# Designing a nanobody against an ABM domain-containing protein

The target is an ABM domain-containing protein from Aspergillus subgen. Circumdati.

Target sequence: MYRSPWIDCMEENRFTMAPIHLIATLRPAAGKEQLLREVLRQTVDRVADIEIGCLTFLLTETRGDDVVVVFKVIERWLNLEALEQHHGRDWLQQMYQTFKDNELLDGTERIEHLTLIAGFVAR

Starting nanobody, numbered sequentially along the chain: QVQLVESGGGLVQAGGSLRLSCAASGRTFSIQAIAWFRQAPGKEREFVAAVPYAGNTDYADSVKGRFTISRDNAKNTVFLQMNSLKPEDTAVYYCAASNSAMLGSKVRDYDYWGQGTQVTVSS

Structure prediction before any mutation:
């Protein structure tokens, strides 16, 4: 279900931005798959506990080209403010520093911003 | 979808200062990391400095202590304050941006690029 970009004045009578959709792709460096999985799982827990503006935060995995795992994080955020607050979290910056200090990634995290065309969230 | 326009380049004597600006337009909410690169004649484009949406900045060793990167998120503008300029700082300076919050130091880490602004430091 998507949010209307319009709001009226009483209730939340503000113009509500449509949710922001993105996918983050993380390719673990060779031999770092389990450590990266655990760091990402901890991040899921922090988002679940702290960020009420996060509508969806799903850590998933698929096989990469060399049959090792590739992680995809499927995210929906209530609006731009919620996403900006997420990006400003100290613990998220610490996660990125952990990636660097332990050489967890092959390359950098890649983010794709998506435009919703059709679909639904949970029935 | 994102356009970057640099300004502030010019001719300056060694020991002088210059401030570069990079104005972003388009889908600017997707920009998380912004960096400056430079390219001297006959050389490859090299990393200068990067700033995330929030958090710690990075600098190339050759500019630490002399250059300061900063951003004004409300104006979608990033600045490079260059002090104590040397003739070897002469180059075309490029603004680059990424959807990822990770600060990369490689050209391939950035998704969007400006046209560049010339900085010439005379002896």

Every structure and binding outcome described here is predicted by computation, and none has been measured.

## Candidate 1

What happens when the nanobody changes Ser30 to Thr in CDR1, and Ser100 to Trp and Met102 to Asp in CDR3?

Predicted affinity falls relative to the starting design, and no reliable pose emerges. Originally, Ser30 rests against target His113, Ser100 hydrogen-bonds to the backbone of target Glu109, and Met102 nestles among target Tyr96, Phe99, Leu105, Thr108 and Glu109. A charged aspartate probably suits that largely hydrophobic patch poorly, though its effect is not isolated.

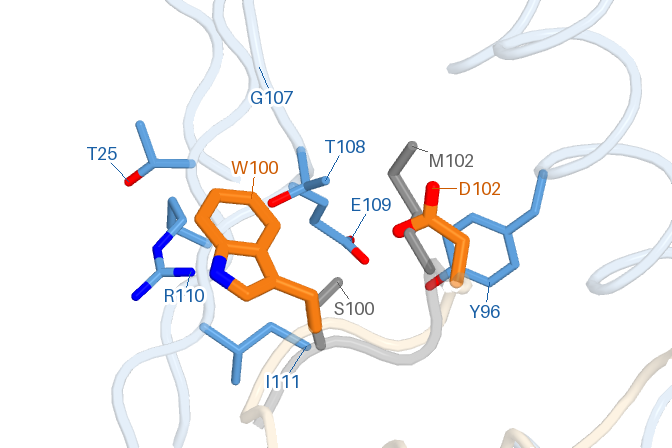
Met102 to Asp and Ser100 to Trp, overlaid on the earlier pose near target Tyr96 and Glu109, with old side chains gray, new ones orange and target residues blue. Only one of the repeated predictions is pictured each time, with dashes for its possible hydrogen bonds; only those that persist from model to model count as bonds in the text.

## Candidate 2

How does the nanobody fare with Phe29 to Arg and Gln32 to Lys in CDR1, plus Arg108 to Gln and Asp111 to Met in CDR3?

These replacements are predicted to weaken binding, leaving the pose uncertain. Beforehand, Phe29 lies against target Leu80 and His113, Gln32 hydrogen-bonds to target His87, and Asp111 forms a salt bridge with target Arg110, while Arg108 only grazes the surface. Methionine cannot keep that salt bridge, and arginine is probably a poor substitute for the nonpolar ring.

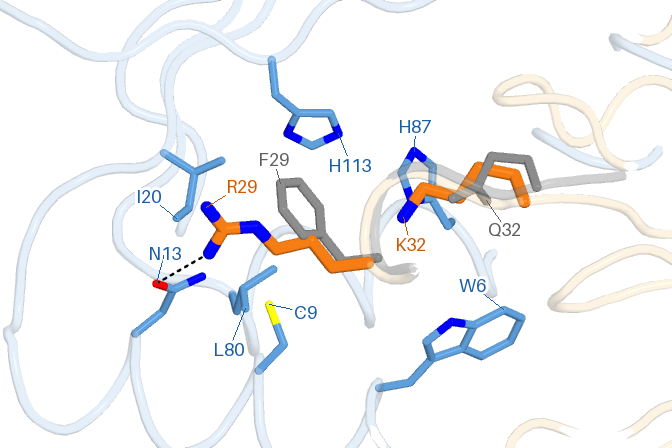
Phe29 to Arg and Gln32 to Lys, shown with target residues including Leu80, His87 and His113.

## Candidate 3

What follows from changing Gly55 to Thr in CDR2, with Ser100 to Leu and Asp109 to Tyr in CDR3?

The combination is predicted to diminish binding, and the nanobody cannot be placed reliably. In the starting design, Gly55 has no consistent partner and Asp109 touches target Thr108. Leucine lacks the hydroxyl that links Ser100 to the backbone of target Glu109, which offers one possible explanation.

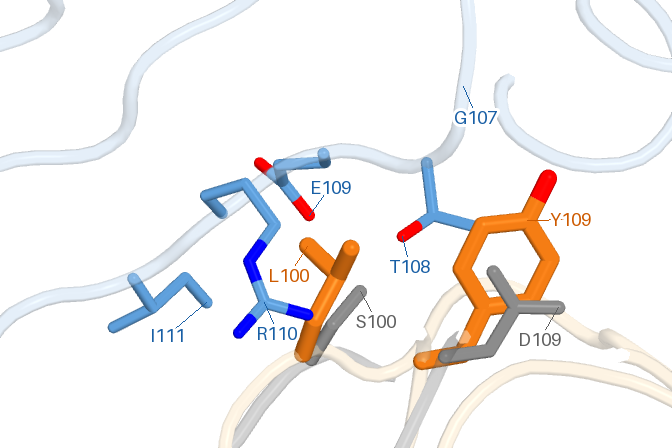
Ser100 to Leu and Asp109 to Tyr, overlaid on the earlier pose beside target Thr108, Glu109 and Arg110.

## Candidate 4

What does the CDR3 replacement Ser100 to Tyr do alone?

It is predicted to weaken binding, with no dependable pose. Tyrosine has a hydroxyl too, but carries it at the end of a large ring. The hydrogen bond to the backbone of target Glu109 probably needs serine's short reach.

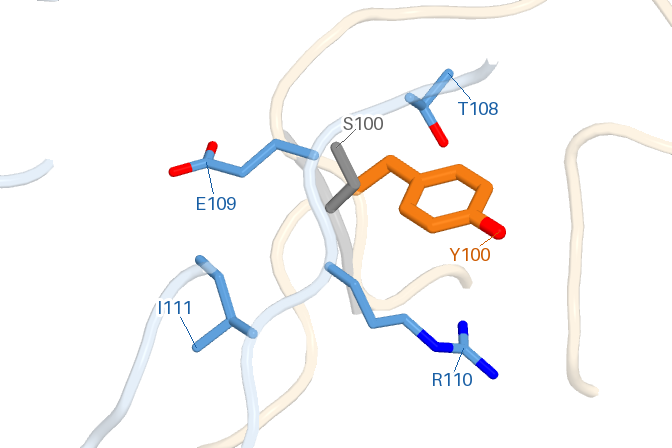
Ser100 to Tyr, shown with target Thr108 through Ile111.

## Candidate 5

How does binding respond to Arg27 to Thr in CDR1, together with Ser100 to Lys and Asp109 to Arg in CDR3?

Predicted affinity falls, and the arrangement of the complex becomes unclear. Arg27 originally just brushes target His113, whereas Ser100 and Asp109 meet target Glu109 and Thr108, respectively. Long, positive side chains may crowd this stretch and repel nearby target Arg110.

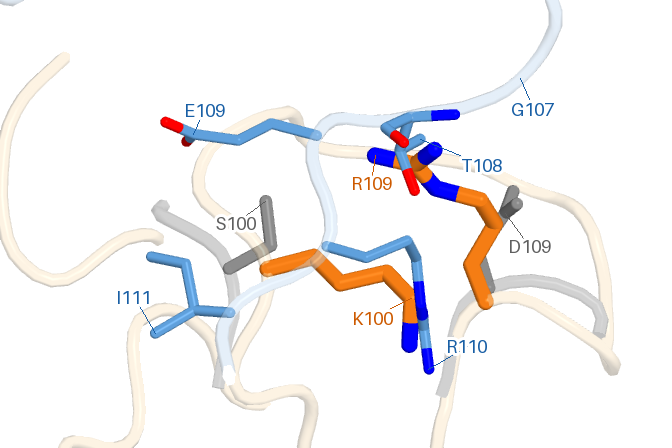
Asp109 to Arg and Ser100 to Lys, overlaid on the earlier pose along target Gly107 through Ile111.

## Candidate 6

What comes of Gln32 to Tyr in CDR1, Tyr53 to Arg and Ala54 to Phe in CDR2, and Asn99 to Glu in CDR3?

Together they are predicted to diminish binding, and no convincing pose results. At the start, Gln32 hydrogen-bonds to target His87 and Asn99 to the backbone of target Ile111, while Tyr53 and Ala54 skim target Glu84 and Gln93. Glutamate lacks asparagine's hydrogen-bond donor, which could matter, as could the added bulk elsewhere. The starting design remains the best design so far.

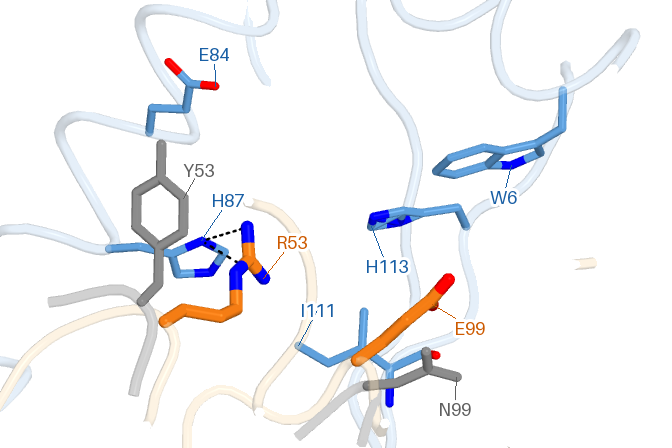
Asn99 to Glu and Tyr53 to Arg, shown with target residues including Glu84, His87 and Ile111.

## Candidate 7

What is the effect of Thr28 to Leu in CDR1?

Predicted affinity rises sharply. Threonine has no stable contact, but leucine reaches target Ile20 and His113, probably burying more nonpolar surface.

The pose also shifts. Nanobody Ser30 trades its contact with target His113 for a hydrogen bond to Glu84, and nanobody Ile31 settles against target Leu83 and Glu84. Nanobody Phe29 leaves target Leu80, and Asn99 loses its bond to the backbone of target Ile111. Leu28 is carried forward in the best design so far.

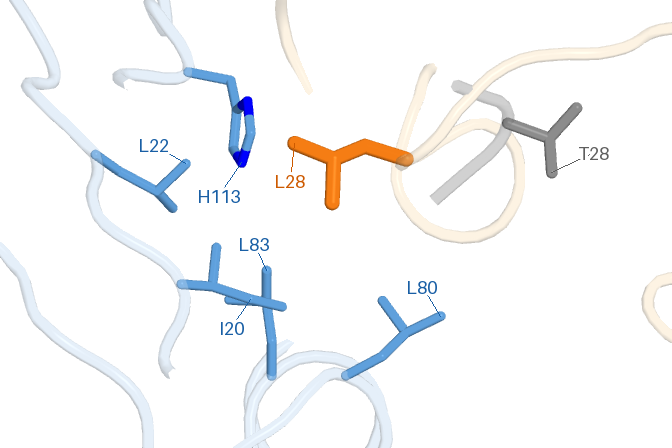
Thr28 to Leu near target Ile20, Leu80 and His113, with the old nanobody overlaid on the new pose.

## Candidate 8

What happens with Ile31 to Val in CDR1, Tyr53 to His in CDR2, and Ser100 to Glu and Ala101 to Gln in CDR3?

This set is predicted to weaken binding greatly, and it yields no trustworthy pose. In the best design so far, Ile31 and Tyr53 together cover target helix residues Leu83, Glu84, His87 and Gly88, Ser100 bonds to the backbone of target Glu109, and Ala101 touches target Tyr96. Smaller side chains may cover the helix less well, while larger ones may crowd CDR3.

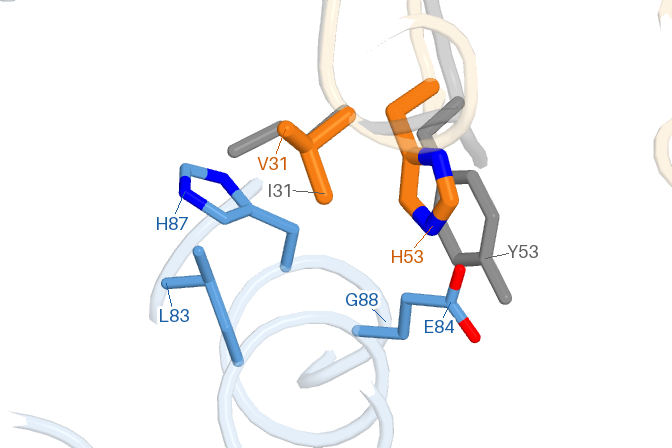
Tyr53 to His and Ile31 to Val, overlaid on the earlier pose at target Leu83, Glu84, His87 and Gly88.

## Candidate 9

How do Ser30 to His in CDR1, and Ala101 to Tyr and Gly104 to Thr in CDR3, affect binding?

Predicted affinity falls. His30 touches target Leu80 in place of serine's bond to Glu84. Tyr101 gives up target Tyr96 for His87, Ile111 and a backbone hydrogen bond to Glu109, and Thr104 leans on target Thr108.

In the shifted pose, nanobody Tyr53 gains a bond to target Glu84, but Ile31 loses its packing against target Leu83, Glu84 and His87. That loss may outweigh the gains.

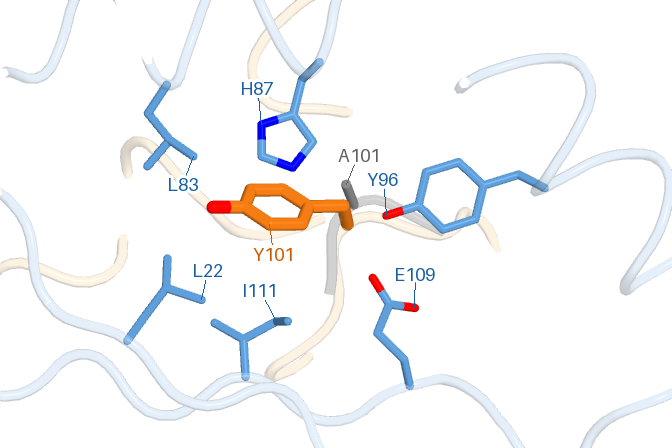
Ala101 to Tyr, shown with target His87, Tyr96, Glu109 and Ile111.

## Candidate 10

What if Ser30 to His and Gly104 to Thr instead accompany Ile31 to His in CDR1?

Predicted affinity falls steeply. His30 keeps the hydrogen bond to target Glu84, and Thr104 merely grazes target Thr108. His31 still meets target His87 but exchanges Leu83 and Glu84 for Ile111 and a hydrogen bond to His113.

Nanobody Phe29 takes over from Leu28 at target His113, and nanobody Asp58 loses its salt bridge to target Lys100. The new polar contacts may be poor compensation for aliphatic packing at positions 28 and 31.

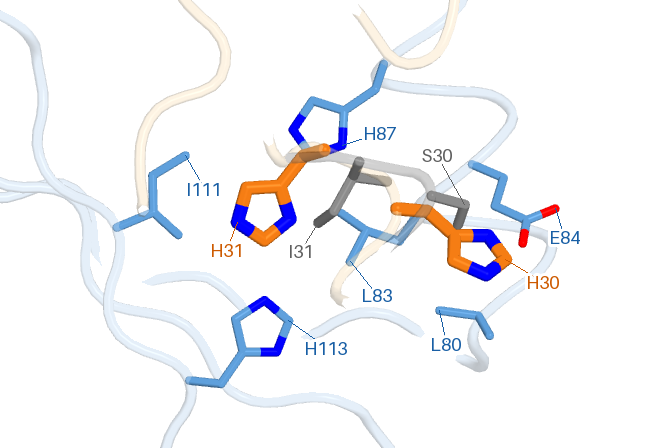
Ile31 to His and Ser30 to His, shown with target Leu83, Glu84, His87 and His113.

## Candidate 11

What does Asp109 to Arg in CDR3 do by itself?

It is predicted to diminish binding severely, and the pose is no longer well defined. In the best design so far, the backbone of Asp109 hydrogen-bonds to target Arg110. Arginine has the same backbone atoms, so the likely trouble is its bulk or its positive charge beside a target arginine.

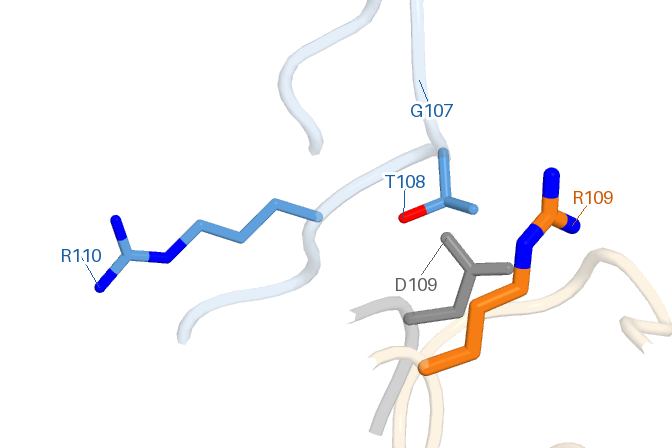
Asp109 to Arg, shown with target Gly107, Thr108 and Arg110.

## Candidate 12

How does the nanobody fare with Ile31 to Leu and Gln32 to Gly in CDR1, plus Pro52 to Ala and Tyr53 to Phe in CDR2?

These replacements are predicted to strengthen binding. Leu31 keeps isoleucine's helix contacts, reaches target Leu80 and bonds through its backbone to target His87. Phe53 covers target Glu84, His87 and Gly88 as tyrosine does, suggesting that the hydroxyl is dispensable. Gly32 and Ala52 make only glancing contact but may let the loops settle differently.

Elsewhere, nanobody Arg27 gains a salt bridge to target Glu84 and Ala54 meets target Gly88, while nanobody Ser30, Asp58 and Asn99 each lose a polar contact. No single replacement can take the credit, and all four join the best design so far.

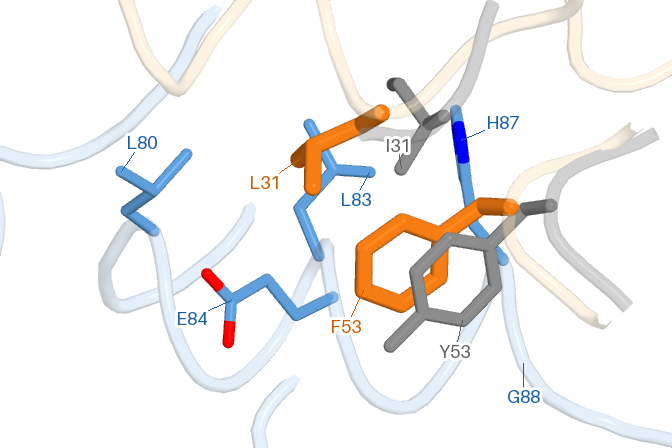
Ile31 to Leu and Tyr53 to Phe, shown with target Leu80, Leu83, Glu84, His87 and Gly88.

## Candidate 13

What follows from Arg27 to Gln in CDR1, Phe53 to Ala in CDR2, and Met102 to Ser and Asp109 to Ser in CDR3?

Predicted affinity falls a long way, and no credible pose remains. Glutamine cannot form Arg27's salt bridge with target Glu84, and alanine lacks the ring that covers the helix. Serine is probably too small and polar for Met102's place among target Tyr96, Phe99 and Leu105, and may not reproduce Asp109's bond to target Thr108. Any of these could contribute.

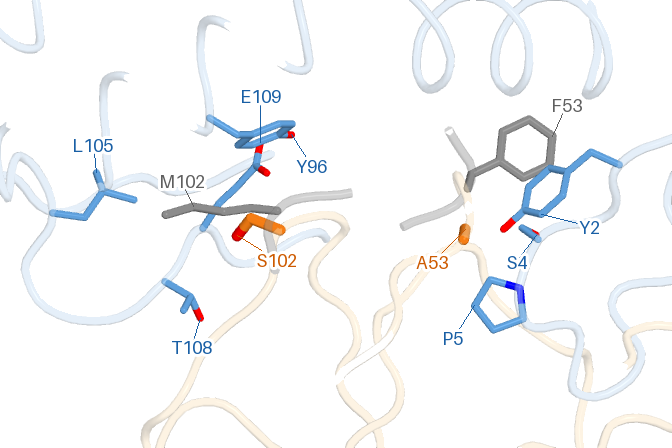
Met102 to Ser and Phe53 to Ala, shown with target residues including Tyr96, Leu105 and Thr108.

## Candidate 14

How does binding respond to Asn99 to Thr in CDR3?

The replacement is predicted to weaken binding. Threonine preserves asparagine's packing against target Ile111 and the bond to its backbone, but no longer reaches target His113. Nanobody Asp109 also loses its bonds to target Thr108 and Arg110, although Asp58 regains its salt bridge to target Lys100. The shorter, branched side chain may alter how CDR3 lies along the target strand.

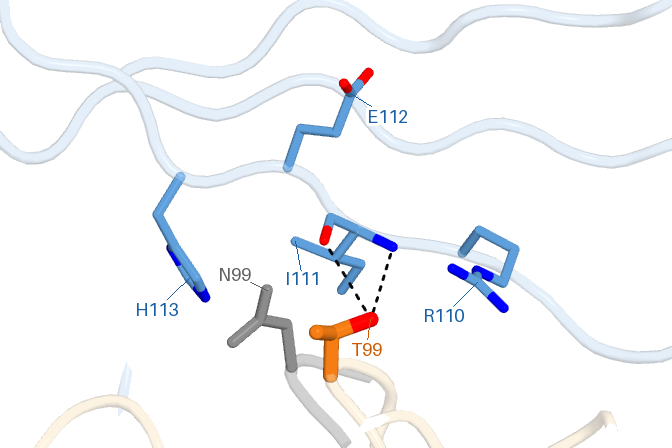
Asn99 to Thr beside target Arg110 through His113.

## Candidate 15

What comes of Asp58 to Glu in CDR2, with Ser105 to Gly and Val107 to Pro in CDR3?

The trio is predicted to boost binding. Asp58 scarcely reaches target Lys100, whereas the longer glutamate forms a salt bridge with it. Nanobody positions 105 and 107 have no lasting target contact before or after, but glycine and proline may reshape CDR3, where Ala101 gains a backbone hydrogen bond to target Gln93. These effects cannot be separated, and all three replacements are kept.

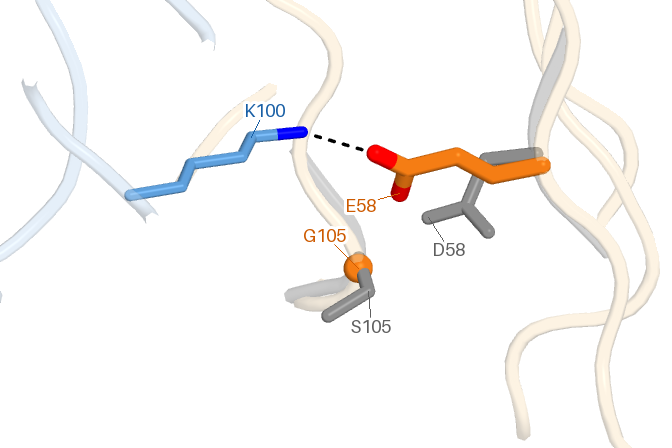
Asp58 to Glu and Ser105 to Gly, shown with target Lys100.

## Candidate 16

What happens with Gly32 to Lys in CDR1, Asn56 to Arg in CDR2, and Ala101 to Ser in CDR3?

Predicted affinity falls sharply. Lys32 only brushes target His113, and Arg56 loses asparagine's hydrogen bond to target Gln93. Ser101 bonds to target His87 but gives up alanine's contacts with target Tyr96 and Gln93. Nanobody Arg27 also loses its salt bridge and Leu31 its backbone bond, so the larger side chains may be disturbing their neighbors.

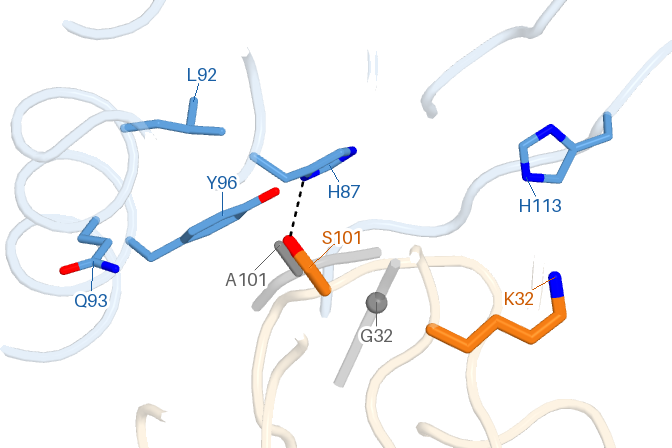
Ala101 to Ser and Gly32 to Lys, shown with target His87, Gln93, Tyr96 and His113.

## Candidate 17

What is the effect of Leu103 to Met in CDR3?

Predicted affinity is essentially unchanged. Either residue hydrogen-bonds to target Lys100 through its own backbone, which probably explains the tolerance. Nanobody Leu31 picks up contact with target Leu80, while Asn56 loses its bond to target Gln93. Leu103 stays.

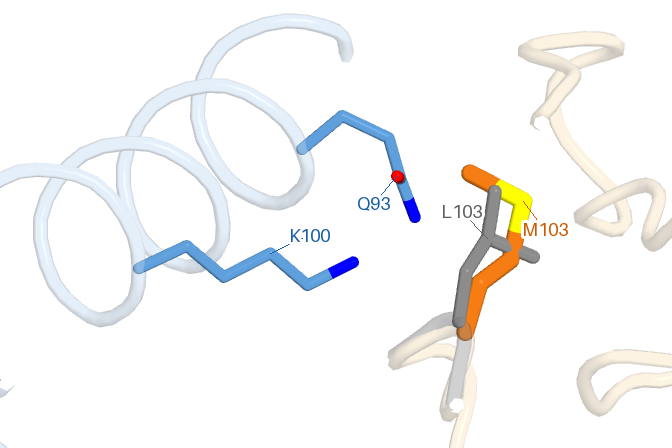
Leu103 to Met, shown with target Gln93 and Lys100.

## What the predictions favor

The best design overall is candidate 15, whose predicted affinity is far above that of the starting nanobody. It carries Thr28 to Leu, Ile31 to Leu, Gln32 to Gly, Pro52 to Ala, Tyr53 to Phe, Asp58 to Glu, Ser105 to Gly and Val107 to Pro.

Final sequence: QVQLVESGGGLVQAGGSLRLSCAASGRLFSLGAIAWFRQAPGKEREFVAAVAFAGNTEYADSVKGRFTISRDNAKNTVFLQMNSLKPEDTAVYYCAASNSAMLGGKPRDYDYWGQGTQVTVSS

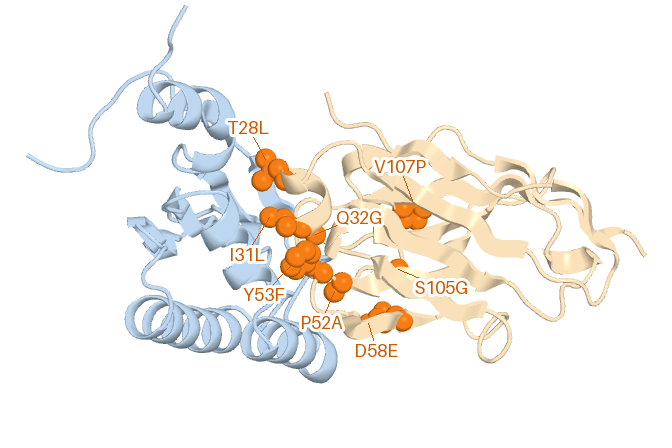
The final complex, with the target pale blue, the nanobody pale orange and the side chains that differ from the start as orange spheres.

The predictions favor hydrophobic side chains against the target's helices and the adjoining strand. Nanobody Leu28, the only gain isolated to one replacement, ends up against target Leu80 and His113. Leu31 and Phe53 cover the helix around target Glu84 and His87, and Met102 fills the patch at target Tyr96, Phe99 and Leu105.

Along target Thr108 through His113, they favor short polar residues: Asn99, Ser100 and Asp109. Around these contacts, nanobody Arg27, Glu58 and Asp111 pair with the opposite charges of target Glu84, Lys100 and Arg110, respectively, and Asn56 hydrogen-bonds to target Gln93.

The clearest choices to avoid, each tested alone, are tyrosine at nanobody position 100, arginine at 109 and threonine at 99. Combined replacements argue more tentatively against other large residues at 100, bulk at 32 or 101, histidine at 31, and small or polar substitutes at 53 and 102.